Mutational analysis of a nanobody designed against PMI1

The target was PLASTID MOVEMENT IMPAIRED 1 (PMI1) from Arabidopsis thaliana.

Target sequence: LVRIGMQKLSCLLSVEVVAAQNLPASMNGLRLGVCVRKKETKDGAVQTMPCRVSQGSADFEETLFIKCHVYYSPANGKGSPAKFEARPFLFYLFAVDAKELEFGRHVVDLSELIQESVEKMNYEGARVRQWDMNWGLSGKAKGGELALKLGFQI

Starting nanobody, numbered sequentially along the chain: EVQLVESGGGLVQPGGSLRLSCAASGFTFSSEYWIGWVRRAPGKGEELVARISGSGDSTSYADSVKGRFTISADISKNTAYLQMNSLRVEDTAVYYCARDSGYELSFDYWGQGTLVTVSS

The predicted pose of the binder on its target:
């Protein structure tokens, strides 16, 4: 047998989309959304409902939940630790009525979050369950920030 | 023709529970469509409550209901459900089931609505 003990980890990725903030006044009145998808597929993208920019902010206050799987190889007898296969997700802000506008893209690999959570548990006895992200925006939104909170459940 | 029929509304006390159903016909639940619940309280605009992909793999909730409401789908019955727990007076509204094409962020078909009243 070439491969034995490959494990499937069923996960629920949570994405709390808080707000896009500090947006230039030229963006007031635009309807914005946040898209989250697996990096390698167009199917299964999850988007917030549109949120209109007012006074430099779009306050989404919406949480997305995305069912996914992460595969891992358990530690073997040669001292190798468990290794999680990559599971990258793409995140971006978009303008609903002006899709040609680009505000930057960000990638988070769920396998790295899982690995960090496992390592924190092993070293400190605590599980890290939430990652606060504050990403700088680009293009027309330069100077603005996208605020998210990421988590996962098994 | 596409139809969405809601049921399960009624009068409930604060802290109580209700389960809303949305029976769909004229299309089959699939990854192409999302089903959503939108509510309208007296004197207020439309508020997204929850959405589920037709495959059932993804959901979305307004933060005001997250943790209290659960959206689900039974593909074999072509029906979506909204389980509403820990109801508050602020949840009083007409609840509409609606279909969203996933990527267009707009609902193209709506049900007639079902009234939920939360009152002591």
């Amino acid at each position: 047998l070439v491969r034995i003990g490959m494990q499937k980890l069923s996960c629920l990725l949570s994405v709390e989309v808080v707000a896009a903030q500090n947006l230039p006044a030229s963006m007031n009145g635009l309807r914005l959304g946040v898209c989250v998808r697996k990096k390698e597929t167009k199917d299964g993208a999850v988007q917030t409902m549109p949120c209109r920019v007012s006074q430099g902010s779009a306050d989404f206050e919406e949480t997305l939940f995305i069912k996914c799987h992460v595969y891992y190889s358990p530690a073997n007898g040669k001292g190798s630790p468990a290794k999680f296969e990559a599971r990258p997700f793409l995140f971006y802000l978009f303008a609903v009525d002006a899709k040609e506008l680009e505000f930057g893209r960000h990638v988070v690999d769920l396998s790295e979050l899982i690995q960090e959570s496992v390592e924190k548990m092993n070293y400190e006895g605590a599980r890290v369950r939430q990652w606060d992200m504050n990403w700088g925006l680009s293009g027309k939104a330069k100077g603005g920030e996208l605020a998210l909170k990421l988590g996962f459940q098994i | 023709e596409v139809q969405l029929v809601e049921s399960g509304g009624g009068l409930v006390q604060p802290g109580g529970s209700l389960r809303l159903s949305c029976a769909a016909s004229g299309f089959t639940f699939s990854s192409e469509y999302w089903i959503g619940w939108v509510r309208r309280a007296p004197g207020k605009g439309e508020e997204l409550v929850a959405r589920i992909s037709g495959s059932g793999d993804s959901t979305s909730y307004a933060d005001s209901v997250k943790g209290r409401f659960t959206i689900s789908a039974d593909i074999s019955k072509n029906t979506a459900y909204l389980q509403m727990n820990s109801l508050r007076v602020e949840d009083t509204a007409v609840y509409y089931c609606a279909r969203d094409s996933g990527y267009e962020l707009s609902f193209d078909y709506w049900g007639q609505g079902t009234l939920v009243t939360v009152s002591s």

All structures and effects on binding described here came from computational prediction, and none was measured in a laboratory.

Trial 1. Carrying S101T/S106D, the binder was predicted to attach to the target far less firmly. Neither CDR3 serine had made a lasting contact, yet the mutant could not be placed reliably on the target. A branched side chain or a new charge may have disturbed the loop, but the contacts offered no explanation. The starting design remained the current lead.

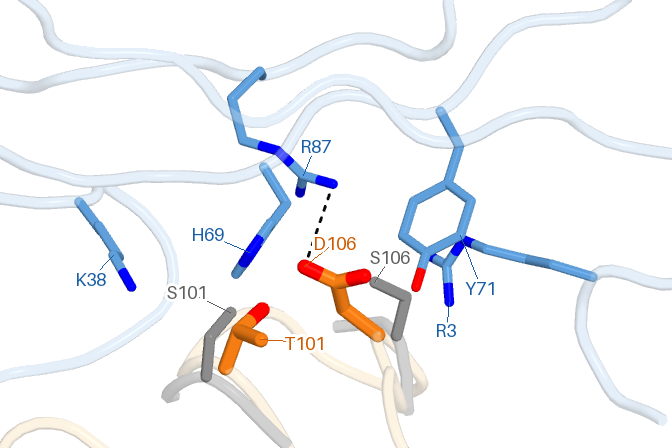
S101T/S106D with the old binder overlaid on the new pose, showing old side chains in gray, new ones in orange, and target R3, K38, H69, Y71 and R87 in blue. Dashes in these pictures mark polar contacts in a single prediction; the text follows the consensus of the predictions, so the two can differ.

Trial 2. Per the model, R51L/G102Q/Y103H severely impaired recognition of the target. In CDR2, R51 had formed a salt bridge with target E62, hydrogen-bonded to the backbone of Q47 and rested against M49, whereas binder G102 and Y103 had only grazed the surface. Leucine can supply neither polar interaction, which made R51L the likeliest reason that no credible binding mode emerged, although it was not tested alone. The mutations were dropped.

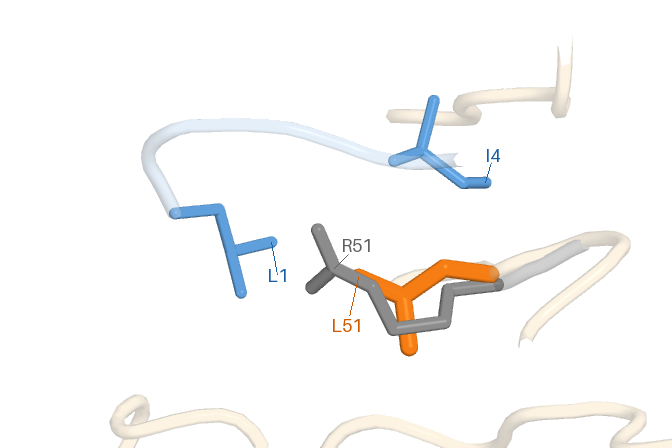
R51L with the old binder overlaid on the new pose, beside target L1 and I4.

Trial 3. All told, the L105Y/S106G variant was expected to bind about as well as the current lead. In CDR3, L105 had lain against target Q47, P50 and F94, while the tyrosine merely brushed V96. Binder position 106 stayed out of contact. New packing of binder S60 against target E62 and L64 may have offset the loss. Neither mutation was retained.

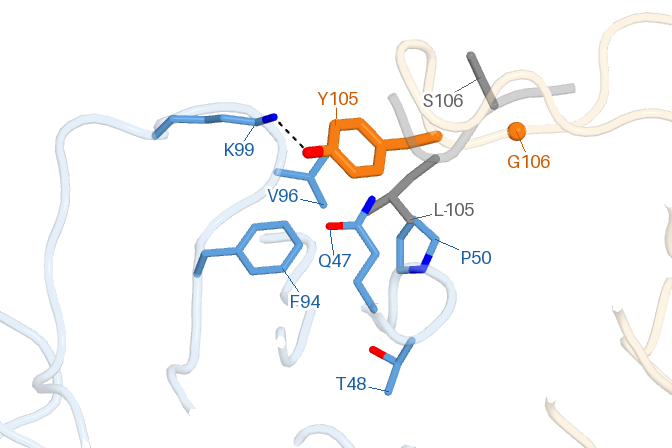
L105Y/S106G with target Q47, P50, F94 and V96.

Trial 4. With S58Y/D63N/G102P/L105Y, the binder was predicted to attach more firmly, and this variant became the current lead. In CDR2, Y58 packed against target G44, V46 and I66, a surface that serine had scarcely reached. Framework D63 had placed its negative charge near target E16; the neutral asparagine hydrogen-bonded to E16 instead and kept the bonds to target E61 and T63. Binder P102, like the glycine, only skimmed target Q47. This time Y105 covered target Q47, P50, F94, V96 and K99 and hydrogen-bonded to K99, so its fit apparently depended on the surrounding sequence. Broader packing and relief of repulsion were both plausible contributors, but their effects were not separated.

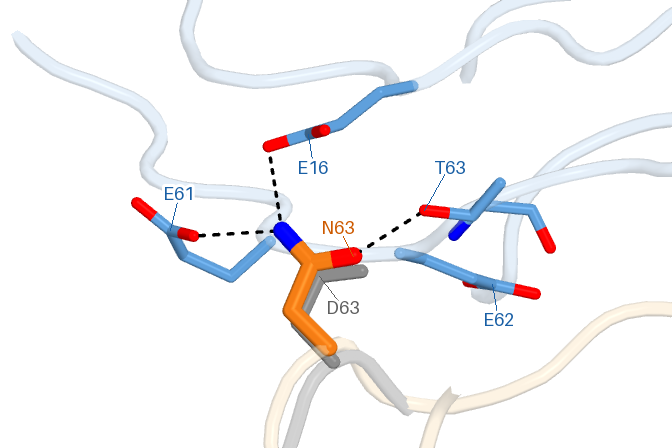
D63N with target E16, E61, E62 and T63.

Trial 5. In the model, E32R/D100Y/Y105W greatly weakened recognition of the target. Binder E32 in CDR1 and D100 in CDR3 had had no stable partners on the target, while Y105 had covered the patch around target P50 and F94. The mutant's placement was too uncertain for its contacts to reveal which change was responsible, and the current lead stood.

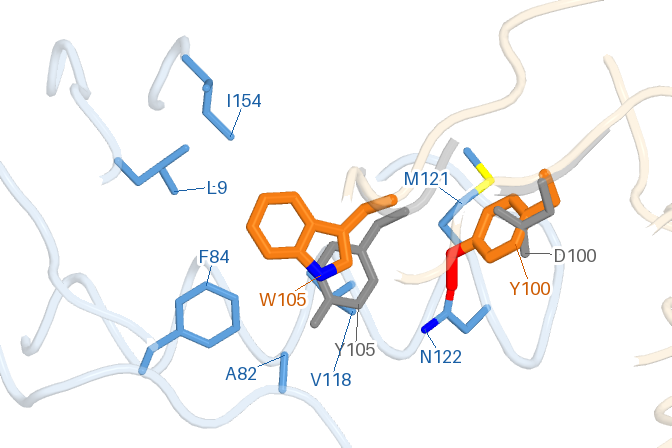
D100Y/Y105W with the old binder overlaid on the new pose, near target L9, F84, V118 and M121.

Trial 6. Overall, the E104L variant was computed to bind much as before. This CDR3 position held no steady contact with either side chain, so the added hydrophobic group presumably had no target surface to bury itself against. E104 was kept.

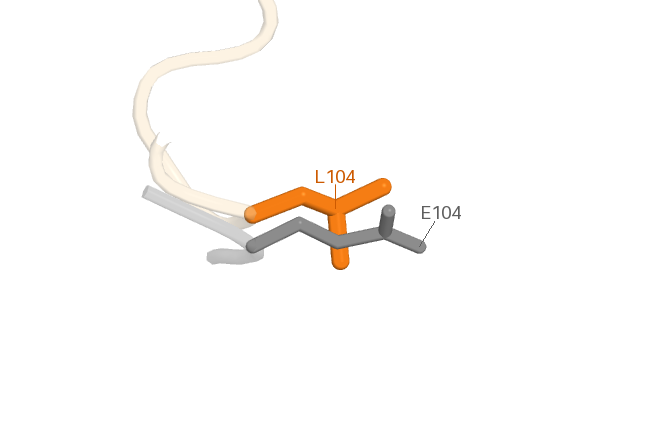
E104L, with no target residue near enough to be drawn.

Trial 7. Carrying T59I, the binder was expected to attach with about equal firmness. Threonine and isoleucine at this CDR2 position made the same backbone-to-backbone hydrogen bond with F65, in a target strand. Such a bond does not involve the side chain, and both residues are beta-branched and suit extended backbones, which probably explained the tolerance. The current lead was unchanged.

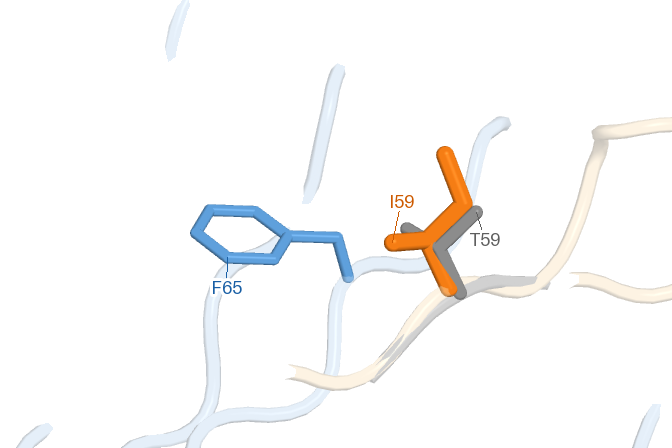
T59I with target F65.

Trial 8. Per the model, Y105W on its own probably impaired recognition of the target. Tryptophan preserved the packing against target Q47, P50, F94 and V96 but lost both the packing and the hydrogen bond with K99. Binder L48 also lost its contact with target E62. These losses could have accounted for a decline in this background, and Y105 stayed.

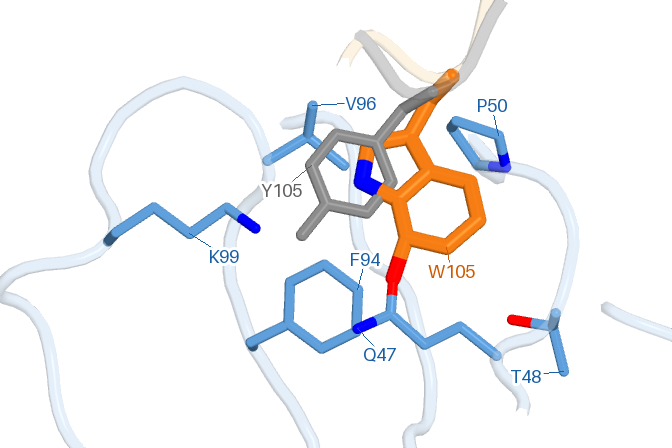
Y105W with target Q47, P50, F94, V96 and K99.

Trial 9. All told, the F29I/E32N/K66A/Y103S variant was predicted to bind slightly more strongly, and it became the current lead. Binder positions 29, 32 and 103 had no persistent contact before or after. Framework K66 had formed a salt bridge with target E16, hydrogen-bonded to T63 and leaned on T63 and F65, whereas alanine hardly reached T63. The contacts therefore did not explain the gain, although they showed that this salt bridge was dispensable here.

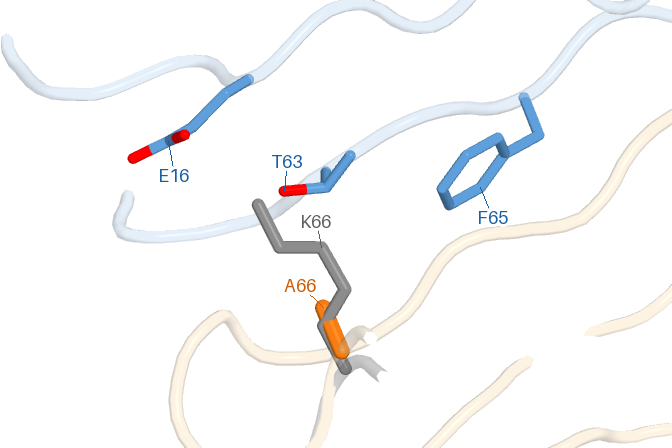
K66A with target E16, T63 and F65.

Trial 10. With N32G/A66K/S103Y, the modelled binder attached less firmly. Restoring K66 recovered its interactions with target E16, T63 and F65, while binder positions 32 and 103 remained unengaged. Elsewhere, binder Y58 lost its packing against target A45. Regaining a salt bridge thus did not ensure a better design, though the decline could not be assigned to any one mutation. The set was discarded.

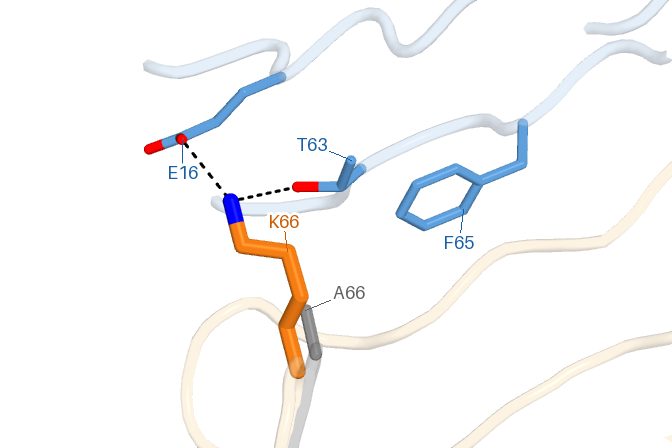
A66K with target E16, T63 and F65.

Trial 11. According to the model, G56Y/T59I/Y105A/S106F sharply impaired recognition of the target. Binder Y56 found no stable partner where glycine had grazed target K67, and I59 kept its backbone bond. Alanine at 105 gave up nearly all of the tyrosine's packing, while F106 settled against target Q47, T48, M49, P50 and V96. Binder D57, Y58 and S60 also lost interactions. Removal of the ring at 105 was a plausible cause, but the bulky newcomers might equally have shifted the interface. The current lead was retained.

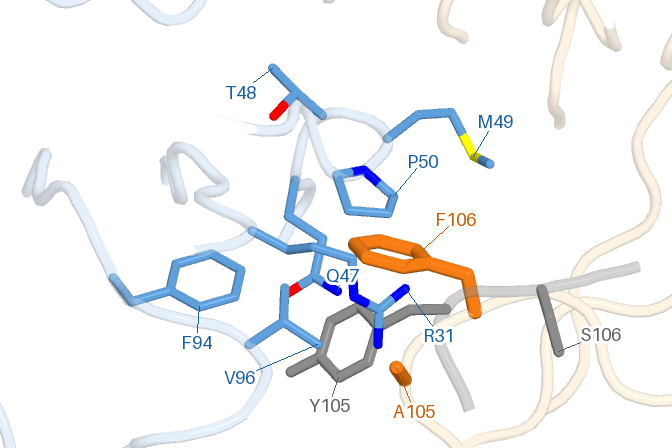
Y105A/S106F with target R31, Q47, M49, P50, F94 and V96.

Trial 12. On balance, the I29F/N32R/D100Y/Y105W variant was computed to bind slightly more strongly, and it became the current lead. The CDR1 positions stayed out of contact. Binder Y100 gained packing against target M49, whose sulfur-containing side chain is a good partner for aromatic rings. W105 covered the same patch as the tyrosine, including target K99, which it had missed in trial 8. Notably, this variant differed from that of trial 5 only by K66A/Y103S. One or both of those mutations evidently changed how R32, Y100 and W105 were tolerated together.

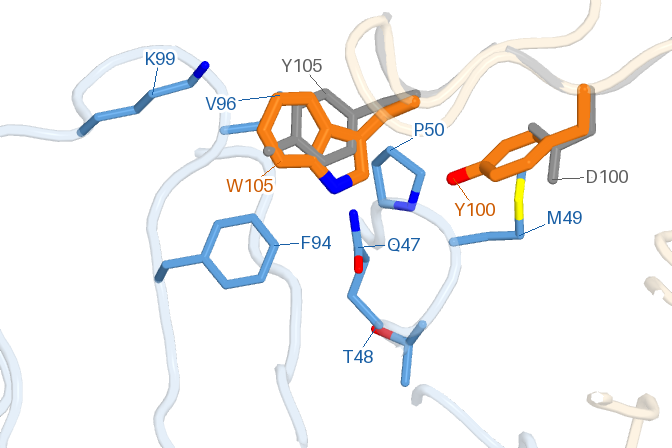
D100Y/Y105W with target Q47, M49, P50, F94, V96 and K99.

Trial 13. Carrying G54P, the binder was predicted to hold the target about as firmly as before. Neither residue at this CDR2 position made a sustained contact, and the loop apparently accommodated the stiffer backbone of proline without benefiting from it. G54 was kept.

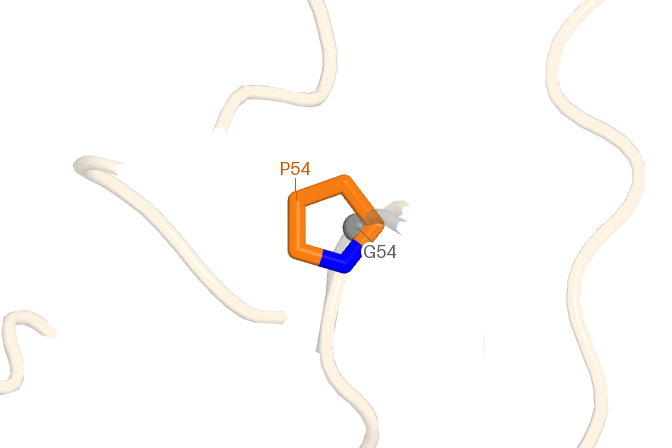
G54P, with no target residue within drawing distance.

Trial 14. Per the model, R51W/Y58L/Y100M impaired recognition of the target. W51 rested on target V46 but lacked the arginine's salt bridge to E62, hydrogen bond to Q47 and packing against M49. Binder L58 no longer covered target A45, and M100 only brushed M49. Binder N63 and W105 gained hydrogen bonds to the target backbone, but N63 lost its bond to target E16, and binder W34 and S60 lost some packing. As in trial 2, removal of R51 was a reasonable suspect, although the two lost tyrosines may also have mattered. The mutations were not adopted.

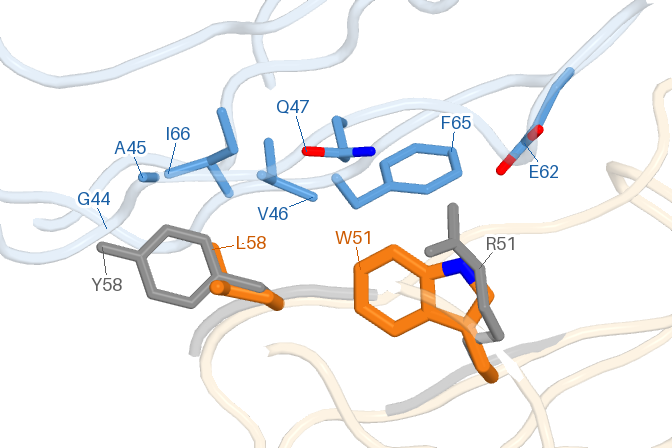
R51W/Y58L with target G44, A45, V46, Q47, E62 and I66.

The best design overall came from trial 12. It carried E32R/S58Y/D63N/K66A/D100Y/G102P/Y103S/L105W and was predicted to bind far better than the starting nanobody, through a confidently modelled interface.

Final sequence: EVQLVESGGGLVQPGGSLRLSCAASGFTFSSRYWIGWVRRAPGKGEELVARISGSGDYTSYANSVAGRFTISADISKNTAYLQMNSLRVEDTAVYYCARYSPSEWSFDYWGQGTLVTVSS

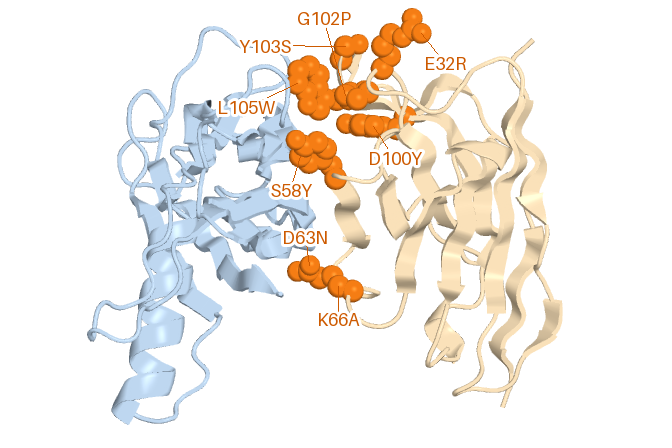
The whole final complex, with the target in pale blue, the binder in pale orange, and side chains that differ from the start as orange spheres.

Taken together, the predictions favored a binder that paired its backbone with the target strand from E61 to K67, using positions 57, 59, 61 and 63. Position 59 accepted threonine or isoleucine. Beside the acidic target residues, the favored designs had a neutral hydrogen-bonding asparagine at 63 facing E16, a serine at 60 against E62, and a positive arginine at 51 paired with E62.

The predictions also favored aromatic side chains over the neighboring, more hydrophobic surface: binder W34 and Y58 around target V46, binder Y100 and F107 (with L48) around target M49, and tyrosine or tryptophan at 105, depending on background, over target P50, F94 and V96. They gave no reason to preserve the salt bridge from binder K66, or to alter positions 54 and 104. Variants that replaced R51, cut position 105 down to alanine or carried S101T/S106D were disfavored. Because most of this evidence came from combined mutations, each preference is best rechecked in the sequence where it will be used.